Q: How does a small helical protein hold a surface that is greasy in one place and charged in the next? This site has a stretch of aromatic and aliphatic side chains, with lysines, a glutamate and exposed backbone around it. A binder must cover the greasy part without leaving the polar part unpaired. The target is glutathione peroxidase from the tick genus Ixodes, possibly one domain of it. The binder is a 63-residue minibinder. Nothing here was measured in a laboratory: both the structures and the effects of each replacement come from a structure prediction model.

Target sequence: MLTLTFAAGFLFLGLAQANSDEGWKNAKSIYEFTALDIDGNKVDFNKYRDHVTLIVNVASKCTLTQEHYTKLSALYHKYSESKGLRIMAFPTNDFAKQEPWAEPEIKEFVKKQFNVTFDMFSKISVNGDNAHPLWKYLKERQPGFLFNAIKWNFTKFLVDKNGQPMKRYGPTDSFETIEADLLKYFEKTE

Starting binder sequence: MTKEEIREYVKEVLKQLSKEEAEKYAEPVVDYTVDVANKGKMSEEEIREFVKPLYELILEEKQ

The predicted pose of the binder on its target:
């Protein structure tokens, strides 16, 4: 049977860590986290060192989907080589059940419809006790409007070259503002 | 969904909070919801799904 390496990947899911899930509170940067990519492979976030990173929760069936993937893909193509931009997109079904598809369908959809080449991850929760530890860390470091919980699809965090969350954007904050902020952080040496 | 319809739904959802908290969050939530709904071209169903869990999320923050 072919359950081998992917079964080992399931052992990495944060589901087993819920009882002692205090480690995210002590993290010094995003580089201390891991997550499964959309193919089920463990990603060590050390690969993002020295890159400005945009971290976003996504959904395939939201009215914001087409605009966001189009503009995120455009930002990535514009700045990934020239400025080292990295984008980490985490599908979630938390909001209106707008991400019902399995990861292979999500991957095919974003590749074919929006020419996405930035990093897609496996589907997670972003709120509640079962939220991925990275998202608990992000919310603590960059509070939201009125309260910290993620409020909808396409919430975004800008992370500097030292792995520090610096800005948080709601689903309708302008991409012009996001791009202006990215340009500032690309130029920072620290 | 009109701004007034959003206001009435937000008021209904936030009744599950204390009077003081409902008053604190009511207009900021309405304004934010209208802004997100208009800019995001959200359907009425999406607007309701956006607003519906807000009282629980607010309560979880207070714990």
């Amino acid at each position: 049977m072919l359950t081998l390496t992917f079964a080992a990947g399931f052992l990495f899911l944060g589901l087993a860590q819920a009882n002692s899930d205090e480690g995210w509170k002590n993290a010094k940067s995003i580089y201390e986290f891991t997550a499964l990519d959309i193919d089920g492979n463990k990603v060590d976030f050390n690969k993002y060192r020295d890159h400005v990173t945009l971290i976003v929760n996504v959904a395939s069936k939201c009215t914001l989907t087409q605009e966001h993937y189009t503009k995120l893909s455009a930002l990535y193509h514009k700045y990934s080589e020239s400025k080292g931009l990295r984008i980490m997109a985490f599908p979630t079904n938390d909001f209106a059940k707008q991400e019902p598809w399995a990861e292979p369908e999500i991957k095919e959809f974003v590749k074919k419809q929006f020419n996405v080449t930035f990093d897609m991850f496996s589907k997670i929760s972003v709120n509640g006790d079962n939220a991925h530890p990275l998202w608990k860390y992000l919310k603590e470091r960059q509070p939201g409007f009125l309260f910290n919980a993620i409020k909808w699809n396409f919430t975004k965090f800008l992370v500097d070259k030292n792995g520090q969350p610096m800005k948080r954007y709601g689903p309708t904050d302008s991409f012009e503002t996001i791009e202006a902020d990215l340009l500032k952080y690309f130029e920072k040496t620290e | 969904m009109t701004k007034e319809e959003i206001r009435e739904y937000v008021k209904e959802v936030l009744k599950q909070l204390s009077k003081e908290e409902a008053e604190k969050y009511a207009e900021p939530v309405v304004d934010y919801t209208v802004d997100v709904a208009n800019k995001g071209k959200m359907s009425e169903e999406e607007i309701r799904e956006f607003v519906k869990p807000l009282y629980e999320l607010i309560l979880e923050e207070k714990q």

What does the starting interface look like?

A: Two binder helices do most of the work. On helix 3, F50 packs on the target's K151 and W152, while L54, L57 and I58 gather around its F147. On helix 2, Y25 and P28 meet L146, Y32 meets F145 and K151, and K39 rests on T172. Two binder glutamates add polar contacts: E46 near T63 and Q98, and E61 at the backbone of N148. This design is the first parent.

Q: Take Y25H/K39N, both on helix 2. What does this step do?

A: It is expected to hurt, so the parent stays. Y25 packs on the target's L146, but H25 makes no steady contact. N39 still rests on T172, as K39 does. A likely reason is that the smaller, more polar histidine suits a greasy neighbor less well, though the two replacements are not separated.

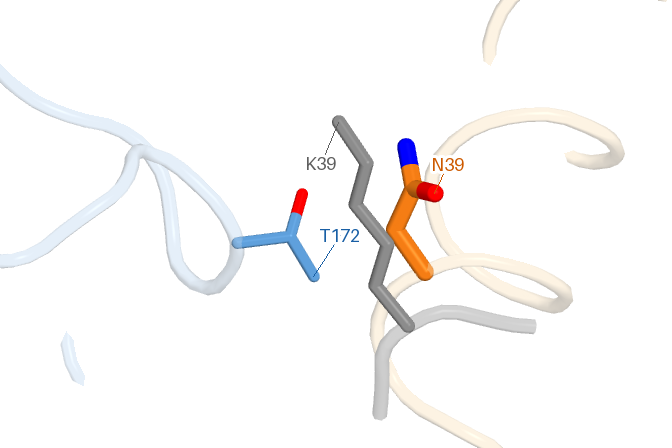
Close-up of K39N beside the target's T172, with the old side chain in gray, the new one in orange and the target in blue. Here and below, any dashes link polar atoms that lie close in one sampled model; the discussion ignores those that don't recur across predictions.

Q: Now Y25G/E61A, one on each helix?

A: Predicted binding is much weaker, and the parent is kept. Y25 packs on L146, and E61 touches F147 and N148 and hydrogen-bonds to the backbone of N148. The model cannot place either new residue reliably, so there are no new contacts to compare. Both replacements remove side-chain chemistry, which may be the cause, but the step cannot say which matters more.

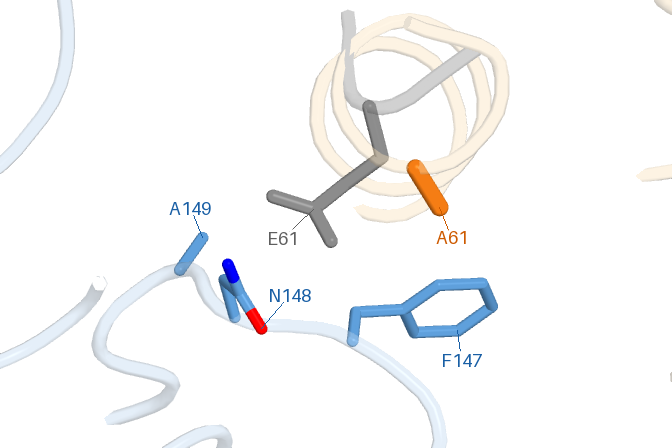
Close-up of E61A near the target's F147, N148 and A149.

Q: And P28R/L57F, the first on helix 2 and the second on helix 3?

A: Predicted affinity is far lower, so this step is dropped. In the parent, P28 packs on L146, and L57 on F147 and A149. Neither new side chain has a dependable modelled position. Arginine puts a positive charge where proline met a greasy leucine, a plausible problem, but the larger F57 could be at fault too.

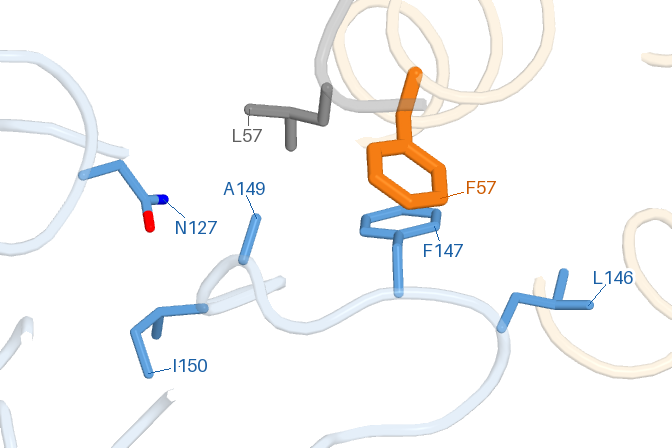
Close-up of L57F near the target's N127, L146, F147, A149 and I150.

Q: What about V36S/I58F, again one on each helix?

A: This is expected to hurt badly, and the parent does not change. V36 only grazes P171 and T172, whereas I58 packs on F147. Once more the new side chains cannot be placed with any certainty. Phenylalanine is larger than isoleucine and may not fit beside F147, but that is an inference from a paired step.

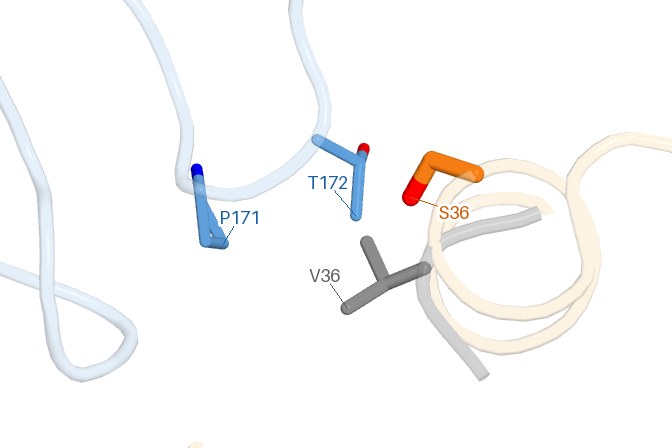
Close-up of V36S near the target's P171 and T172.

Q: Next, D35K/E61D: a charge reversal on helix 2 and a shorter acid on helix 3?

A: Predicted binding is stronger, and this design becomes the parent. K35 now packs on T172, which D35 hardly reached. D61 keeps all of E61's contacts with F147 and N148. Elsewhere, K39 forms a salt bridge with the target's E67, and E60 hydrogen-bonds to the backbone of G128. E46 loses its hydrogen bonds to T63 and its packing on W152. The new pairing of opposite charges may outweigh that loss, but neither replacement can claim the gain alone.

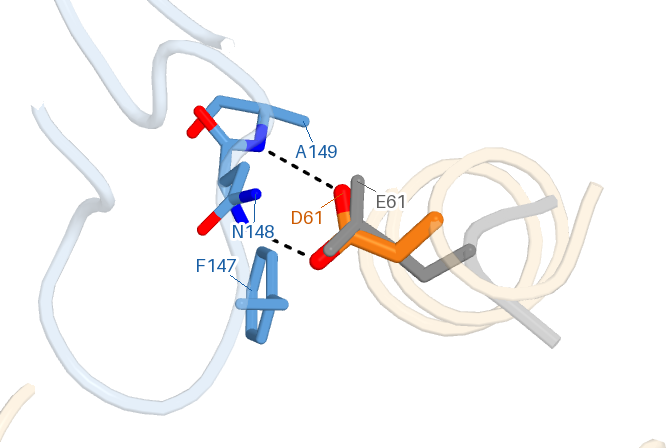
Close-up of E61D near the target's F147, N148 and A149.

Q: From that parent, V34T on helix 2 with L57Q on helix 3?

A: Predicted affinity is essentially unchanged, so the parent is retained. Residue 34 has no steady contact before or after. Q57 keeps L57's packing on F147 and A149 but gives up N127. E46 regains T63 and W152, while K35 and V36 lose their packing around P171 and T172. These gains and losses may roughly cancel.

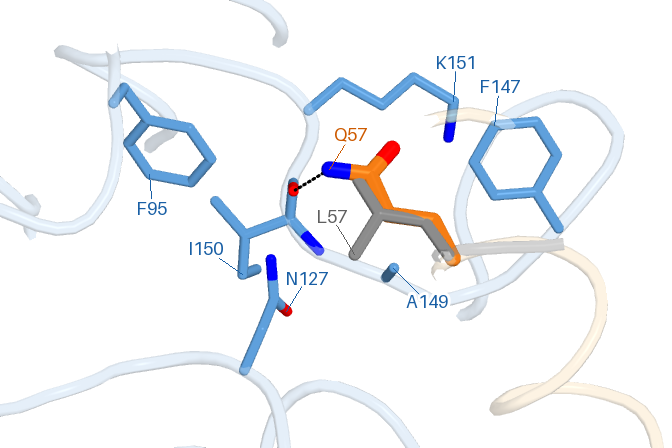
Close-up of L57Q near the target's F95, N127, F147, A149, I150 and K151.

Q: Then F50Y/D61E, both on helix 3, the second restoring the starting glutamate?

A: Predicted binding is weaker, and the parent holds. Y50 still packs on W152 and adds K151, and E61 makes the same contacts as D61. The losses lie elsewhere: Y32 leaves K151, K39 loses its salt bridge with E67, and E60 lets go of the G128 backbone. Losing that charge pair may matter more than the extra packing at K151.

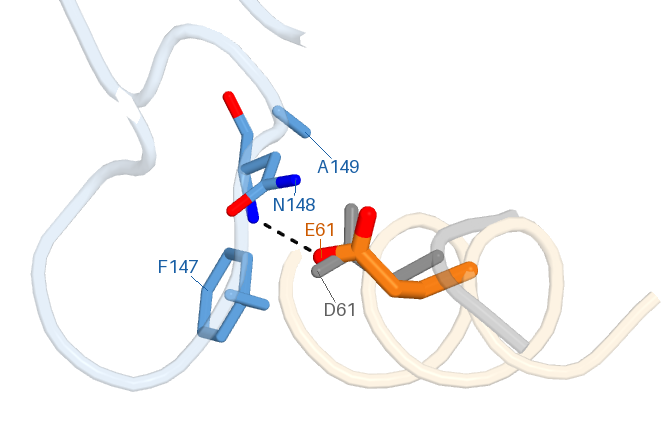
Close-up of D61E near the target's F147, N148 and A149.

Q: Y32E/D61S, on helices 2 and 3?

A: It is expected to hurt, so nothing carries forward. Y32 packs on F145 and K151, but E32 keeps only K151. S61 still packs on F147 and hydrogen-bonds to the backbone of N148 and A149, though it no longer packs on N148. P28 picks up F145. The likely weak point is trading an aromatic ring for a charged side chain beside F145, although D61S may contribute.

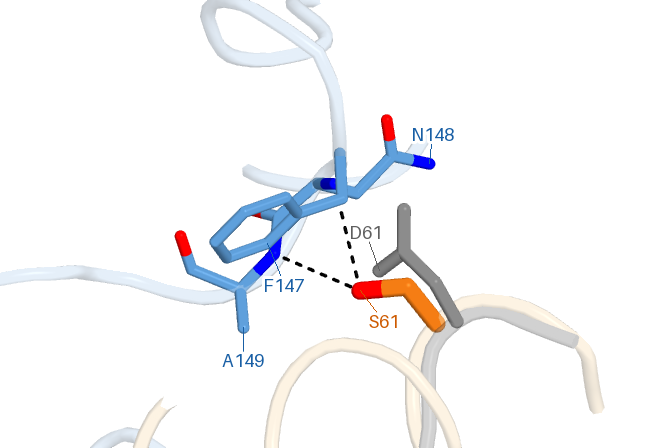
Close-up of D61S near the target's F147, N148 and A149.

Q: K39H on helix 2, with L57Q tried again on helix 3?

A: Predicted affinity is higher, and this pair joins the parent. H39 replaces K39's salt bridge to E67 with a hydrogen bond and still packs on T172. Q57 again keeps F147 and A149 and loses N127. The contacts listed do not really explain the improvement. L57Q made no clear difference alongside V34T, but that does not prove K39H deserves the credit here.

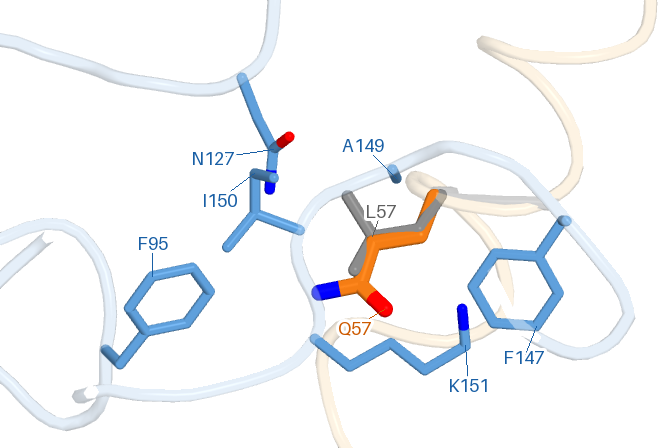
Close-up of L57Q near the target's F95, N127, F147, A149, I150 and K151.

Q: What follows from K41Q in the loop and P53V on helix 3?

A: Predicted binding is much weaker, and the parent remains. K41 barely reaches T63, and Q41 touches nothing steadily. P53 has no steady contact, while V53 packs on F95 and W152. Yet Y32 loses F145, and E60 loses its salt bridge with the target's K139. Losing that opposite-charge pairing may cost more than the added greasy contact returns.

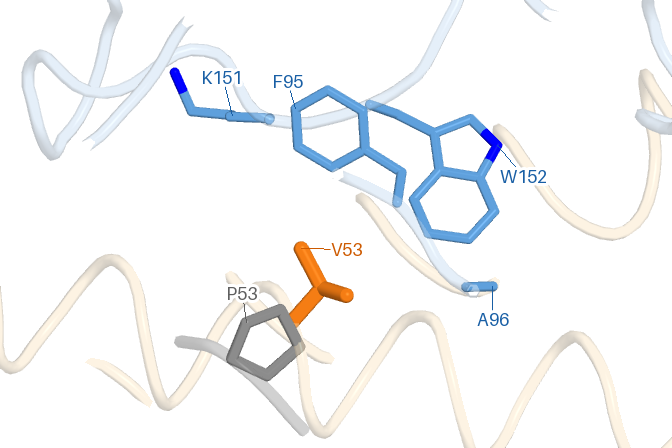
Close-up of P53V near the target's F95, A96, K151 and W152.

Q: P53V once more, now with I58T, both on helix 3?

A: Predicted affinity is again far lower, so the parent stands. V53 packs on F95, and T58 still packs on F147. Meanwhile E60 loses both the G128 backbone and K139, and D61 loses its hydrogen bond to the N148 backbone. The missing polar contacts are a reasonable explanation, but the step does not divide the blame.

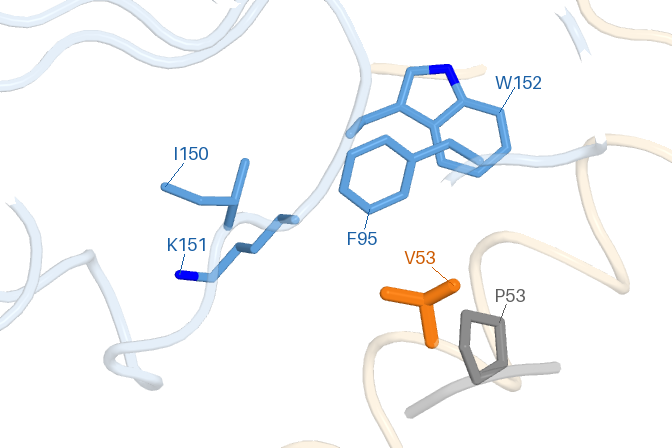
Close-up of P53V near the target's F95, I150, K151 and W152.

Q: R48K/F50L, also on helix 3?

A: This is expected to hurt, and it is not adopted. Residue 48 keeps its positive charge and has no steady contact either way. L50 still packs on W152, but without an aromatic ring, which may make it a poorer partner for tryptophan. P53 and L54 gain packing, while Y32 loses F145, E46 loses Q98 and E60 loses the G128 backbone.

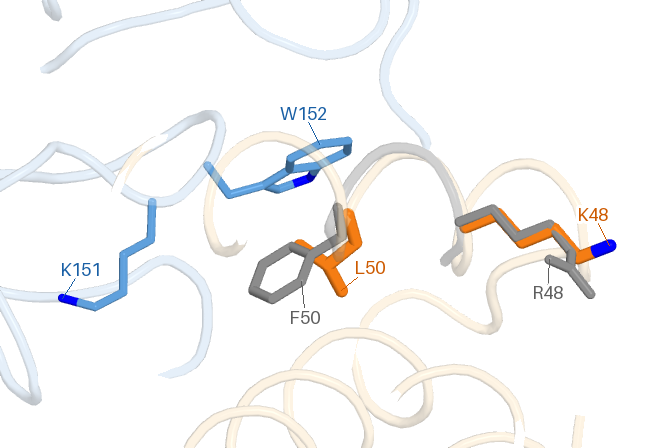
Close-up of F50L and R48K near the target's K151 and W152.

Q: F50L with I58T instead?

A: Predicted binding is much weaker, leaving the parent in place. L50 holds on to W152, but T58 only brushes F147, where I58 packs. E49 gains W152 and L54 gains K151, yet E60 loses both its partners and D61 loses F147. Threonine is smaller and more polar than isoleucine, a plausible reason for the poorer contact at F147.

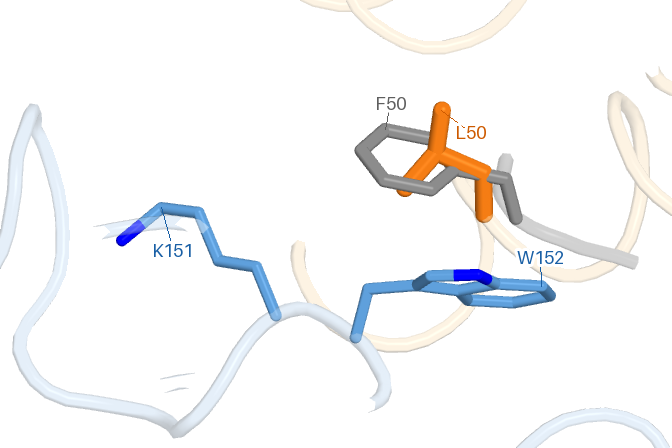
Close-up of F50L near the target's K151 and W152.

Q: E60P/D61Q, neighbors on helix 3?

A: Predicted affinity drops sharply, and the parent is unchanged. E60 hydrogen-bonds to the backbone of G128 and pairs with K139; D61 packs on F147 and N148 and hydrogen-bonds to the N148 backbone. P60 and Q61 make no steady contact at all. Both negative charges are gone, including the one facing K139, which probably contributes.

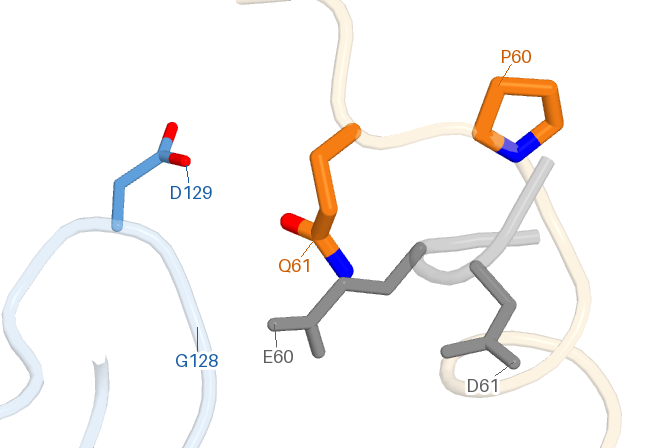
Close-up of E60P and D61Q near the target's G128 and D129, with the old binder laid onto the new pose.

Q: E46R/Q57E, both on helix 3?

A: It is expected to hurt severely, so the parent survives. R46 packs on A96, Q98 and W152 but loses E46's hydrogen bond to Q98. E57 keeps Q57's packing on F147 and A149. E60 loses its salt bridge with K139. Reversing the charge at 46 may be unfavorable, but the contacts do not fully account for so large a drop.

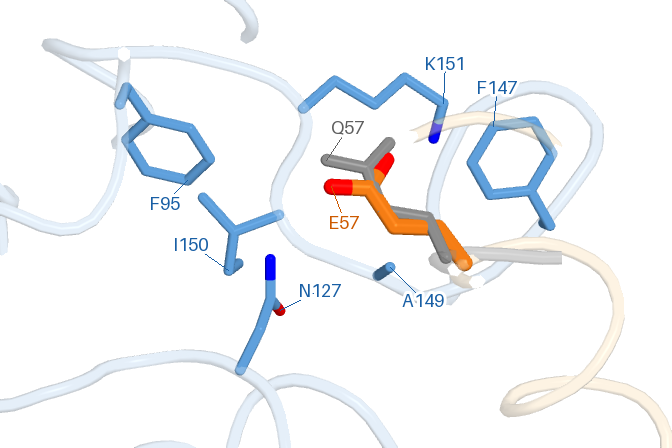
Close-up of Q57E near the target's F95, N127, F147, A149, I150 and K151.

Q: Which design is best overall?

A: The parent that carries D35K, K39H, L57Q and E61D. Its predicted binding is far stronger than the starting design's.

Best design sequence: MTKEEIREYVKEVLKQLSKEEAEKYAEPVVDYTVKVANHGKMSEEEIREFVKPLYEQILEDKQ

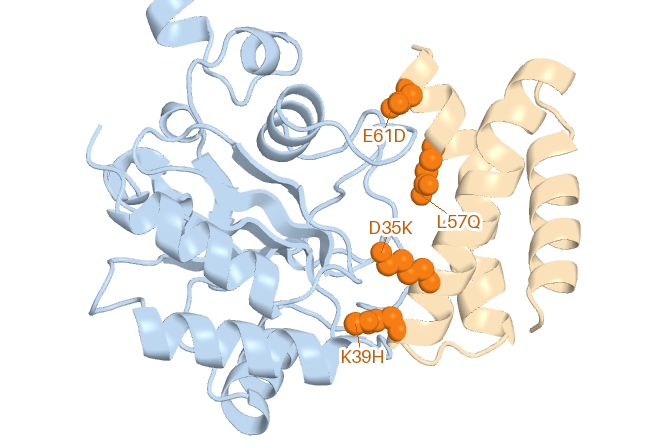
The whole final complex, with the target in pale blue, the binder in pale orange and the side chains that differ from the start as orange spheres.

Q: So what does this target want from a binder?

A: The predictions favor a greasy core with well-placed charges around it. Against F145, L146, F147 and W152, they favor keeping Y25, P28, Y32, F50, L54 and I58. Every step that changes 25, 28, 32, 50 or 58 scores worse, though always with a partner replacement; L54 is never tested. Position 57 accepts glutamine, while phenylalanine and glutamate appear only in much weaker pairs.

Around that core, E60 suits K139 and the G128 backbone, and D61 suits the N148 backbone. Aspartate at 61 is in the best design, but its edge over glutamate is never isolated. At the other end, K35 and V36 pack near T172, and H39 reaches both T172 and E67. E46 is best left acidic near Q98, on the evidence of one paired step.

What to avoid is less certain, but P53V appears in two much weaker designs despite adding contacts. New packing is no guarantee of stronger predicted binding, especially when polar partners are lost elsewhere.